The target was a retroviral-like aspartic protease.

Target sequence: MVRVEKRIKAHKDGRILEATALFDTEKRRSYFSKEFAEKIGYEPYKEPKEVPLAVKGEYGKLIGDTTVYIEVEGYILPEREAIGVIEGLRVDAIIGLNMMESYGIYIENDEIKFRHIPPTSMII

Starting nanobody (VHH), numbered sequentially along the chain: EVQLVESGGGLVQPGRSLTLSCAASGFTSGIRIMGWYRQAPGKQRELVAAILDTTPIYADSVKGRFTISRDNAKNSIYLQMNSLRPEDTALYYCAAYLSSSKQLYWGQGTQVTVSS

Folding the sequences together gives this model.
């Protein structure tokens, strides 16, 4: 199981913000830190929830969500992504299995790779 | 049935301008993303410009020289290319993403050649 950090861009309402993202196949969902989400804009939940961030050790408070387009390796991933917002996250973003499988993203030799170029939500 | 038709390519001298057009047909719902990609011989296809919902984005190599625009009533996009350079020479493809099918659709391409 391999994890890798890479720079990504988030696009929302004309804003383009660069983030350091952890690509991690042990996470089912994708998340932004509170600090990054405050810059790009997010919808807060009335009642935050505690959620596990990894199989062991790390927990986070899920405090809201945001909808963005994500750019990876110069490619715009074409679906609007609903990204959860977590307090206490140590990176700007986590890209989890939900997005990696959707766009054919995989990790090899500490690099991000795509099964198809350009990446799409469905492999045809 | 889904079709994207590019036009406006041609041979031009460096420093001149061209406008590319792309008309989409055969779509039954709104298109959130349309854009332009280009491919030069021996290179990978690369993004030039796109409109994400209503927001234009540009590759760094074309910022300030190219302008993308969209006419939603006609399901069409345009690329105004100013101050053209030899390195802009490529086959330019219109692309549209349709969320209902989760597919990216491509036109056949229109050639832009910038040379003396």
């Amino acid at each position: 199981m391999v994890r890798v950090e890479k720079r990504i861009k988030a696009h929302k309402d004309g804003r383009i913000l660069e983030a350091t993202a952890l690509f991690d196949t042990e996470k089912r969902r994708s998340y932004f830190s509170k600090e990054f989400a405050e810059k790009i804009g997010y919808e807060p939940y009335k009642e935050p929830k505690e959620v596990p961030l990894a199989v062991k050790g790390e927990y986070g408070k899920l405090i809201g969500d945001t909808t963005v387009y994500i750019e990876v390796e110069g490619y715009i991933l074409p679906e609007r992504e609903a990204i959860g917002v977590i307090e206490g996250l140590r990176v700007d973003a986590i890209i989890g299995l939900n997005m990696m499988e959707s766009y054919g993203i995989y990790i090899e030799n500490d690099e991000i790779k795509f099964r198809h170029i350009p990446p799409t939500s469905m492999i045809i | 049935e889904v079709q994207l038709v590019e036009s406006g390519g041609g041979l031009v001298q460096p420093g001149r301008s061209l406008t590319l057009s792309c008309a989409a047909s055969g779509f039954t719902s709104g298109i959130r993303i349309m854009g332009w990609y280009r491919q030069a011989p021996g290179k990978q296809r690369e993004l030039v410009a796109a409109i994400l919902d209503t927001t234009p984005i540009y590759a760094d190599s074309v910022k300030g020289r190219f302008t993308i625009s969209r006419d939603n009533a006609k399901n069409s996009i345009y690329l105004q290319m100013n101050s053209l350079r030899p390195e802009d020479t490529a086959l330019y493809y219109c692309a549209a993403y349709l969320s209902s099918s989760k597919q990216l659709y491509w036109g056949q391409g229109t050639q832009v050649t910038v040379s003396s």

All structures and effects on binding described here were predicted by a model, and none was measured in a laboratory.

## Mutant 1: T55->S + L104->Y

Pairing T55->S in CDR2 with L104->Y in CDR3 gave a mutant that ranked higher than the starting nanobody and became the reference, the design to beat. S55 kept the hydrogen bond to the backbone of target G14 but gave up threonine's packing there. The binder shifted, and Y104 lay against target P78 and P119, where leucine had touched P118. Aromatic rings often sit well on prolines, though neither swap could be credited alone.

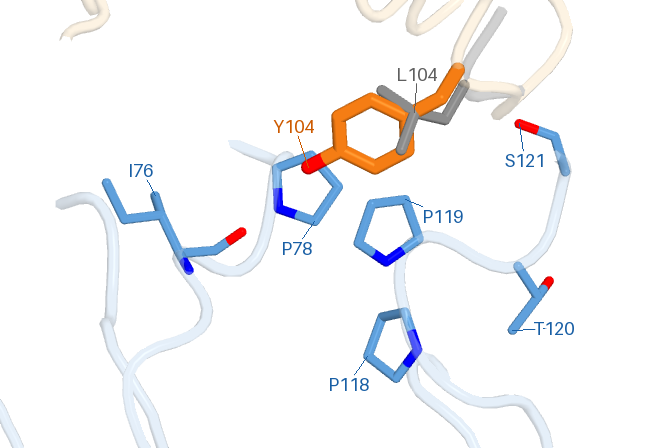
L104->Y, with the old side chain in gray, the new one in orange and target residues, including P78, P118 and P119, in blue. Dashes in these pictures mark polar contacts in a single prediction; a bond that most other predictions lack is treated as absent in the text.

## Mutant 2: R32->N

R32->N in CDR1 left computed binding about the same, and the reference stayed. Arginine had rested against target R80, putting like charges close together. Asparagine removed that pairing, touched target Y69, and hydrogen-bonded to R80 and the backbone of P78. The new contacts looked attractive, and they did not explain the lack of a gain.

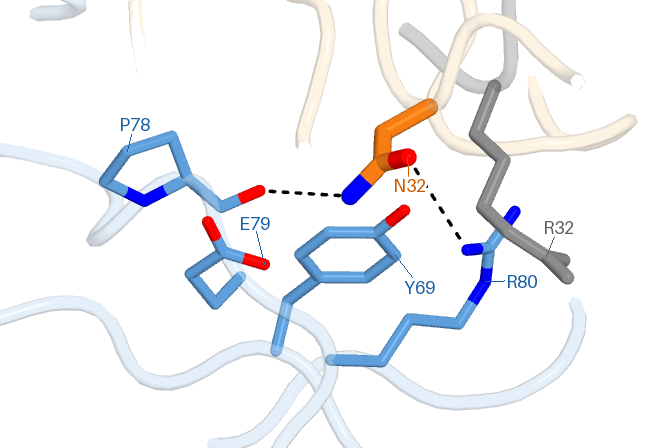
R32->N beside target Y69, P78, E79 and R80.

## Mutant 3: R32->D

With R32->D, the nanobody was predicted to bind worse. An acid might seem a natural partner for target R80, but D32 found no lasting contact. The binder moved, bringing its framework against target Y75 and I76, while its D53 lost packing with target Y69 and its S99 lost a hydrogen bond to target E79.

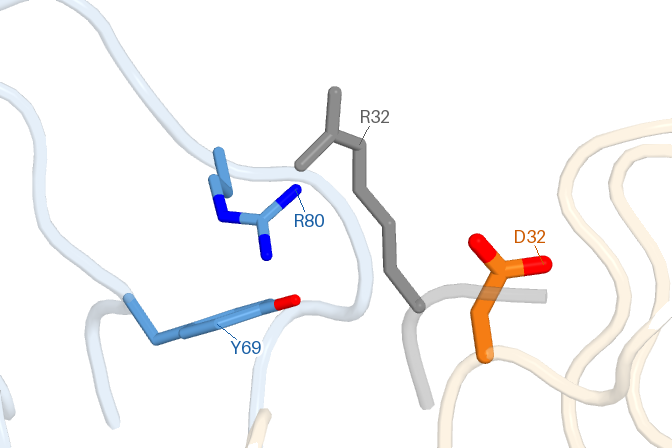
R32->D with target Y69 and R80.

## Mutant 4: T28->I + R32->N + I57->V

The combination T28->I + R32->N + I57->V was superior by the score and became the reference. Position 28 in CDR1 had no stable target contact with either side chain. N32 replaced the like-charge pairing at target R80 with hydrogen bonds to Y69 and the P78 backbone. In CDR2, V57 touched target H11, whereas isoleucine had touched I76. Since R32->N alone had been neutral, the gain probably depended on at least one of the other swaps.

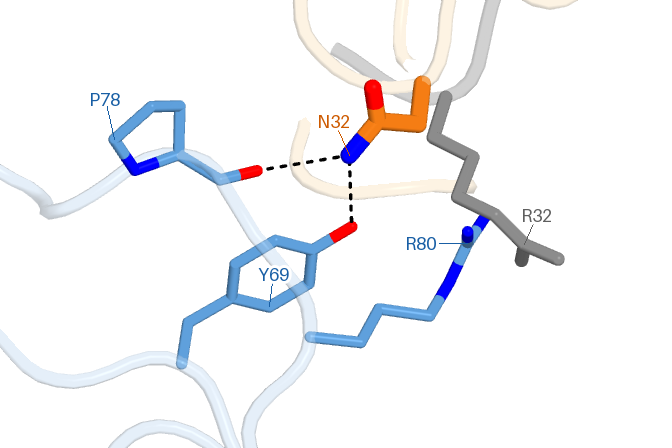
The R32->N swap of this mutant, near target Y69, P78 and R80.

## Mutant 5: S29->F

Computed binding went up with S29->F in CDR1, and the swap was carried forward. Neither serine nor phenylalanine engaged the target consistently. Elsewhere, binder Y37 gained contact with target P118, while binder K63 came near the like-charged target K9. The benefit may have been indirect, perhaps through loop shape, as no contact at position 29 accounted for it.

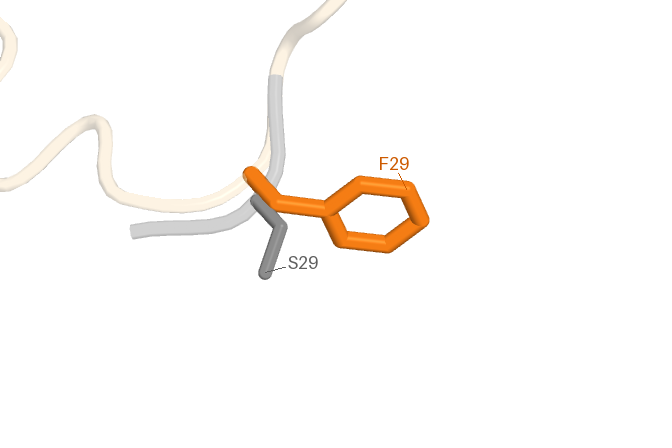
S29->F, with no target residue close enough to draw.

## Mutant 6: F29->S + S101->T

F29->S + S101->T ranked lower than the reference. Neither position held on to the target before or after, and both the Y37 contact and the K63 approach that the binder had just acquired disappeared. That fitted a simple undoing of the previous gain, although an effect of the CDR3 swap at 101 could not be excluded.

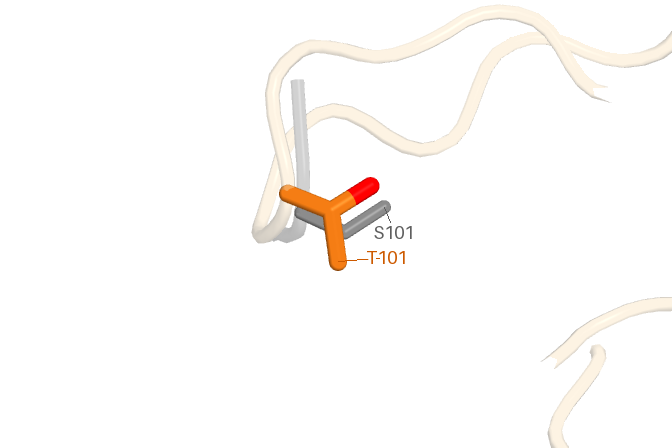
S101->T, with no target residue within drawing range.

## Mutant 7: S55->H

S55->H in CDR2 was expected to hurt binding badly. Histidine leaned on target G14 without making serine's hydrogen bond to its backbone. The binder shifted, losing the framework contacts from its Y37 to target P118 and from its R45 backbone to target Y75. A small hydroxyl side chain probably fitted against this target loop more easily than a bulky ring.

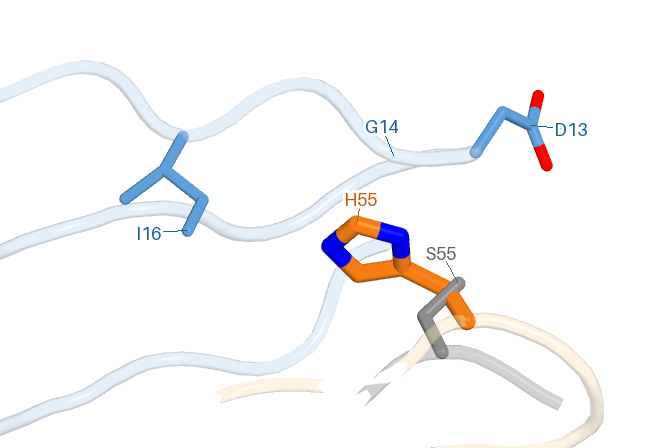
S55->H next to target D13, G14 and I16.

## Mutant 8: N32->F

The N32->F mutant ranked far lower. Asparagine had hydrogen-bonded to target Y69 and the backbone of P78, which a phenylalanine side chain cannot do. The mutant could not be placed reliably on the target, so its contacts were unknown. Lost hydrogen bonds alone seemed an incomplete explanation, since arginine had done as well without them, and the rigid ring may also have crowded the site.

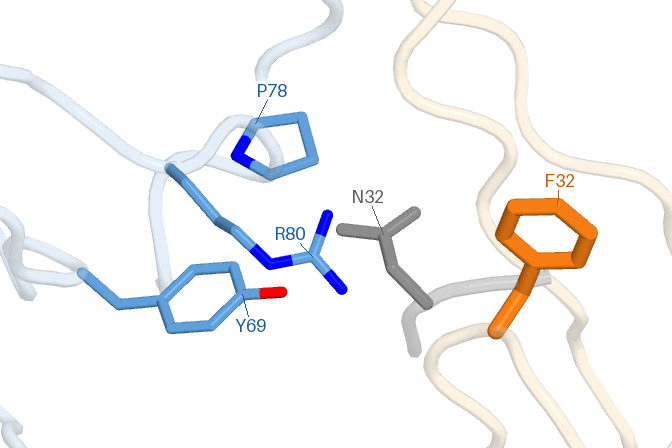
N32->F laid onto the reference's pose, with target Y69, P78 and R80.

## Mutant 9: L52->I + S99->Y

Computed binding dropped sharply with L52->I + S99->Y, and no trustworthy arrangement of the complex emerged. In the reference, L52 in CDR2 nestled among target H11, Y69 and I76, while S99 in CDR3 hydrogen-bonded to target E79. Isoleucine branches closer to the backbone than leucine, and tyrosine is much larger than serine. Either could have spoiled the fit.

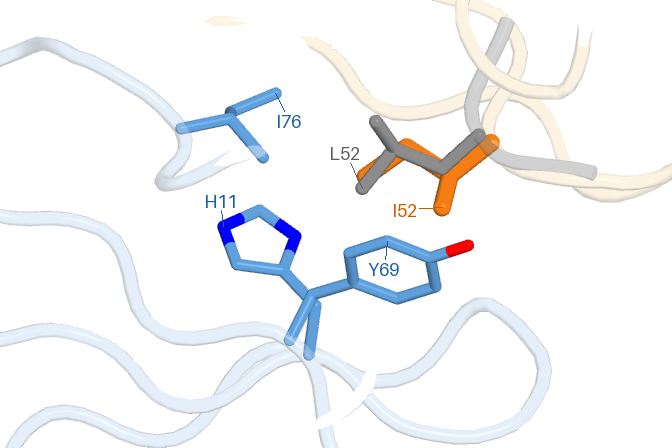
L52->I among target H11, Y69 and I76.

## Mutant 10: V57->I

Restoring the original residue with V57->I was inferior by the score. Valine had touched target H11, while isoleucine met target I124 in a shifted complex. The binder picked up contacts with target R80 and M122 but lost framework links to P118 and Y75. This swap isolated position 57, suggesting that the smaller valine seated CDR2 better and had contributed to mutant 4's gain.

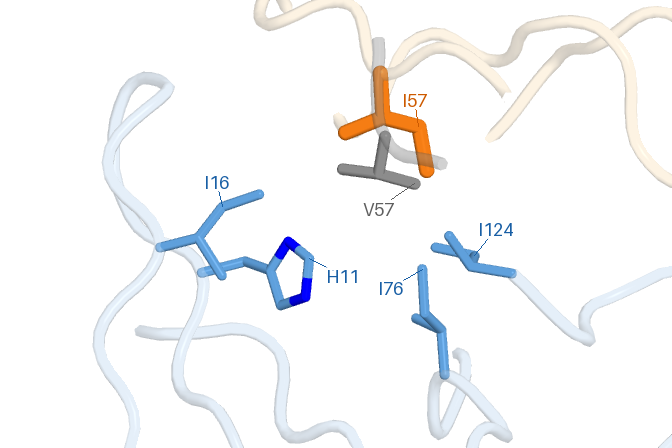
V57->I with target H11, I16, I76 and I124.

## Mutant 11: Y97->L

Y97->L in CDR3 was predicted to bind far worse. Tyrosine had lain across target P78 and E79 and hydrogen-bonded to E79, whereas leucine offered only nonpolar contact with I76 and P78. The binder settled differently and, despite some new contacts, lost its hydrogen bonds to target G14 and Y75. The site appeared to favor a broad ring with a polar tip.

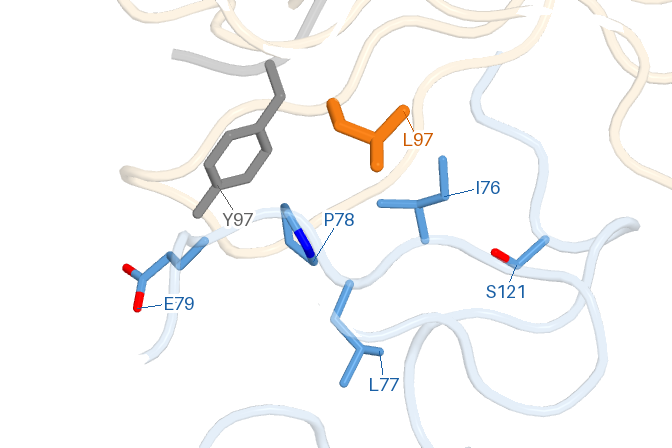
Y97->L near target I76, P78 and E79.

## Mutant 12: D53->F

The CDR2 swap D53->F ranked far below the reference. Aspartate had touched and hydrogen-bonded to target Y69 while forming a salt bridge with R80. Phenylalanine could supply neither polar interaction, which was a plausible cause, but the predicted complex was too uncertain to show where the ring went.

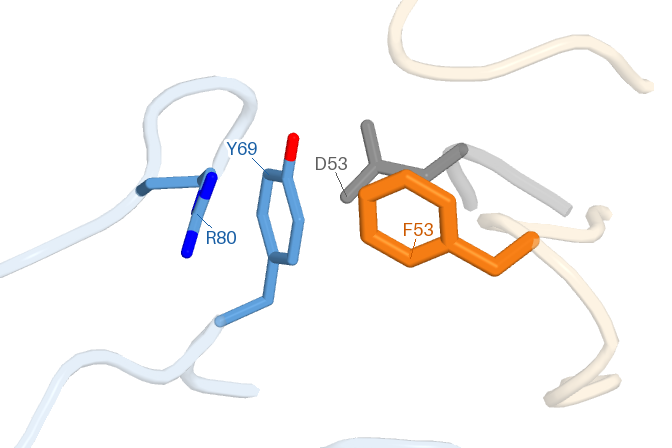
D53->F beside target Y69 and R80.

## Mutant 13: L98->S

L98->S in CDR3 was expected to help, and this mutant became the reference. Position 98 had no persistent contact with the target in either form, but nearby binder residues gained some: Y97 reached target T120, and K102 settled against target E79. The smaller, polar serine may have let the loop present those side chains better.

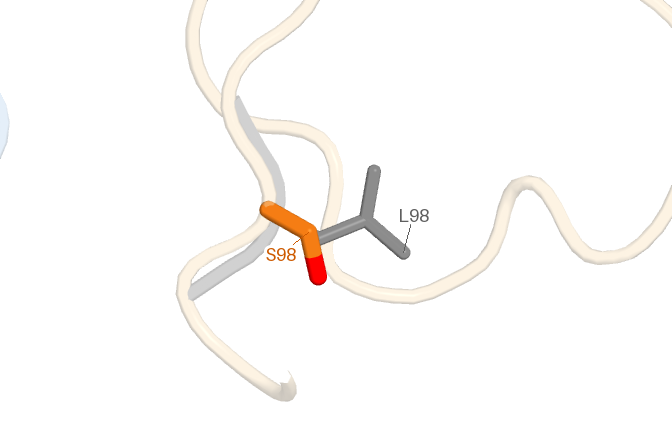
L98->S, with no target residue near enough to show.

## Mutant 14: Y97->K

Y97->K sent computed binding steeply down. Lysine still touched target P78 and formed a salt bridge with E79, but it lacked tyrosine's packing against E79 and T120. Other parts of CDR3 loosened too: S99 lost its hydrogen bond to target E79, K102 its packing there, and Y104 its contact with target P118. A complementary charge apparently could not replace tyrosine, any more than leucine's nonpolar bulk had.

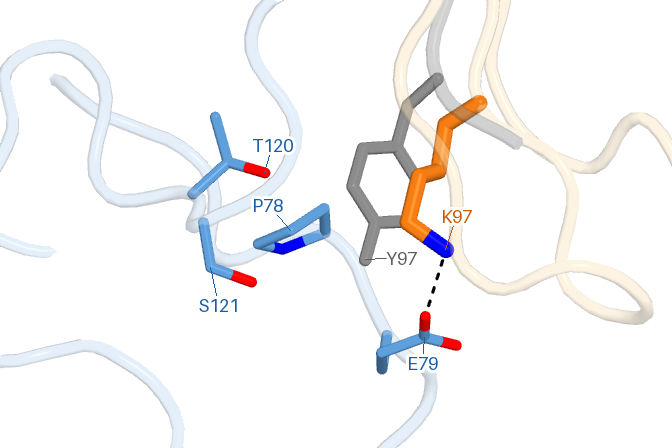
Y97->K with target P78, E79, T120 and S121.

## Mutant 15: S55->T + Y104->L

Reversing the first pair of swaps with S55->T + Y104->L ranked lower. Threonine touched target G14 but lacked serine's hydrogen bond to the backbone. Leucine reached only target T120, where tyrosine had also covered P78 and P118, and binder Y97 lost its own contact with T120. The result supported the original pair again without separating their contributions.

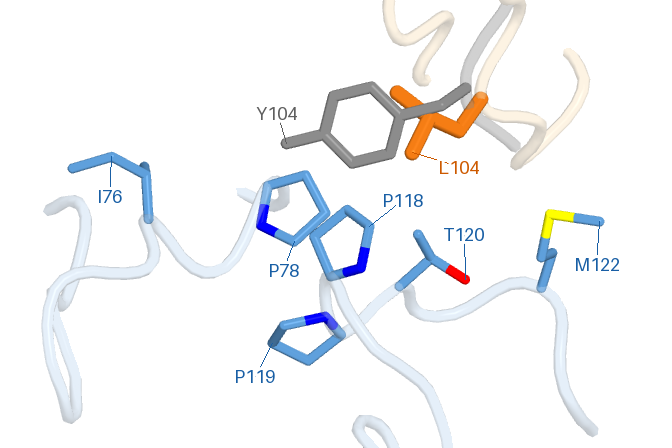
Y104->L near target P78, P118 and T120.

## Mutant 16: N32->K + K102->R

N32->K + K102->R was far inferior by the score. K32 formed a salt bridge with target E79 in place of asparagine's hydrogen bonds to Y69 and the P78 backbone. In CDR3, R102 kept contact with target I123 but lost the packing and salt bridge that lysine had made with E79. Hydrogen bonds to target G14 and Y75 went too, despite new contacts at I16 and I76. Handing E79 to a different loop may have disturbed the interface, though neither swap could be blamed alone.

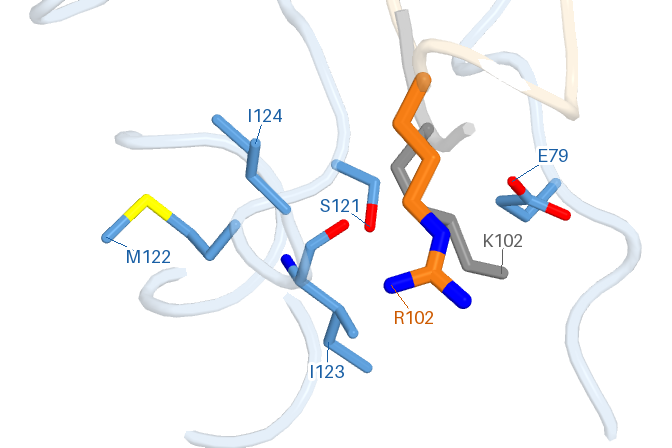
K102->R with target E79, M122 and I123.

## The final design

Mutant 13 was the best overall and ranked far higher than the starting nanobody. It carried T28->I + S29->F + R32->N + T55->S + I57->V + L98->S + L104->Y, and its interface was predicted with confidence.

Final sequence: EVQLVESGGGLVQPGRSLTLSCAASGFIFGINIMGWYRQAPGKQRELVAAILDTSPVYADSVKGRFTISRDNAKNSIYLQMNSLRPEDTALYYCAAYSSSSKQYYWGQGTQVTVSS

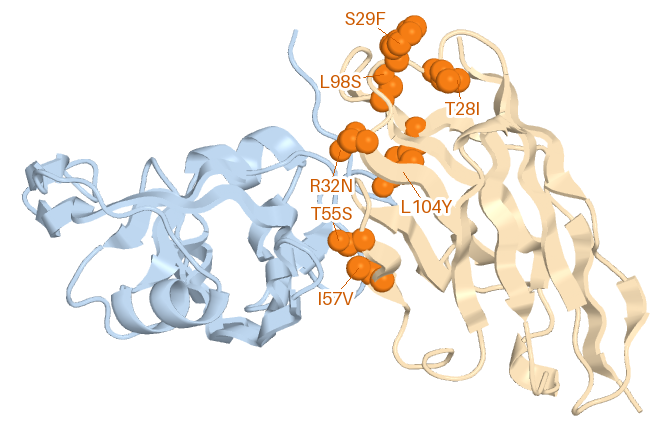
The whole final complex, with the target in pale blue, the binder in pale orange and side chains that differ from the start as orange spheres.

## What this target wants from a binder

The predictions favored nonpolar cover over target H11, Y69, I76 and P78, supplied by binder I33, L47, L52 and V57, with valine preferred to isoleucine at 57. Compact polar side chains suited the edge of that patch: aspartate at binder position 53 for target Y69 and R80, and serine at 55 for the G14 backbone. Asparagine fitted at binder position 32, although alone it only matched arginine.

In CDR3, the favored design laid tyrosines at 97 and 104 over target P78 and the stretch from P118 to T120, while its Y97, S99 and K102 gathered around target E79. The framework took part as well, with Y37 and W106 against target P118, the R45 backbone bonded to target Y75, and D60 paired with target K9. Binder F29 and S98 improved computed binding without lasting contacts of their own, so positions off the interface also deserved attention.

The predictions disfavored rings at binder positions 32, 53 and 55, aspartate at 32, and leucine or lysine in place of Y97. Mutants that made a new salt bridge to target E79 while giving up established packing and hydrogen bonds ranked far lower.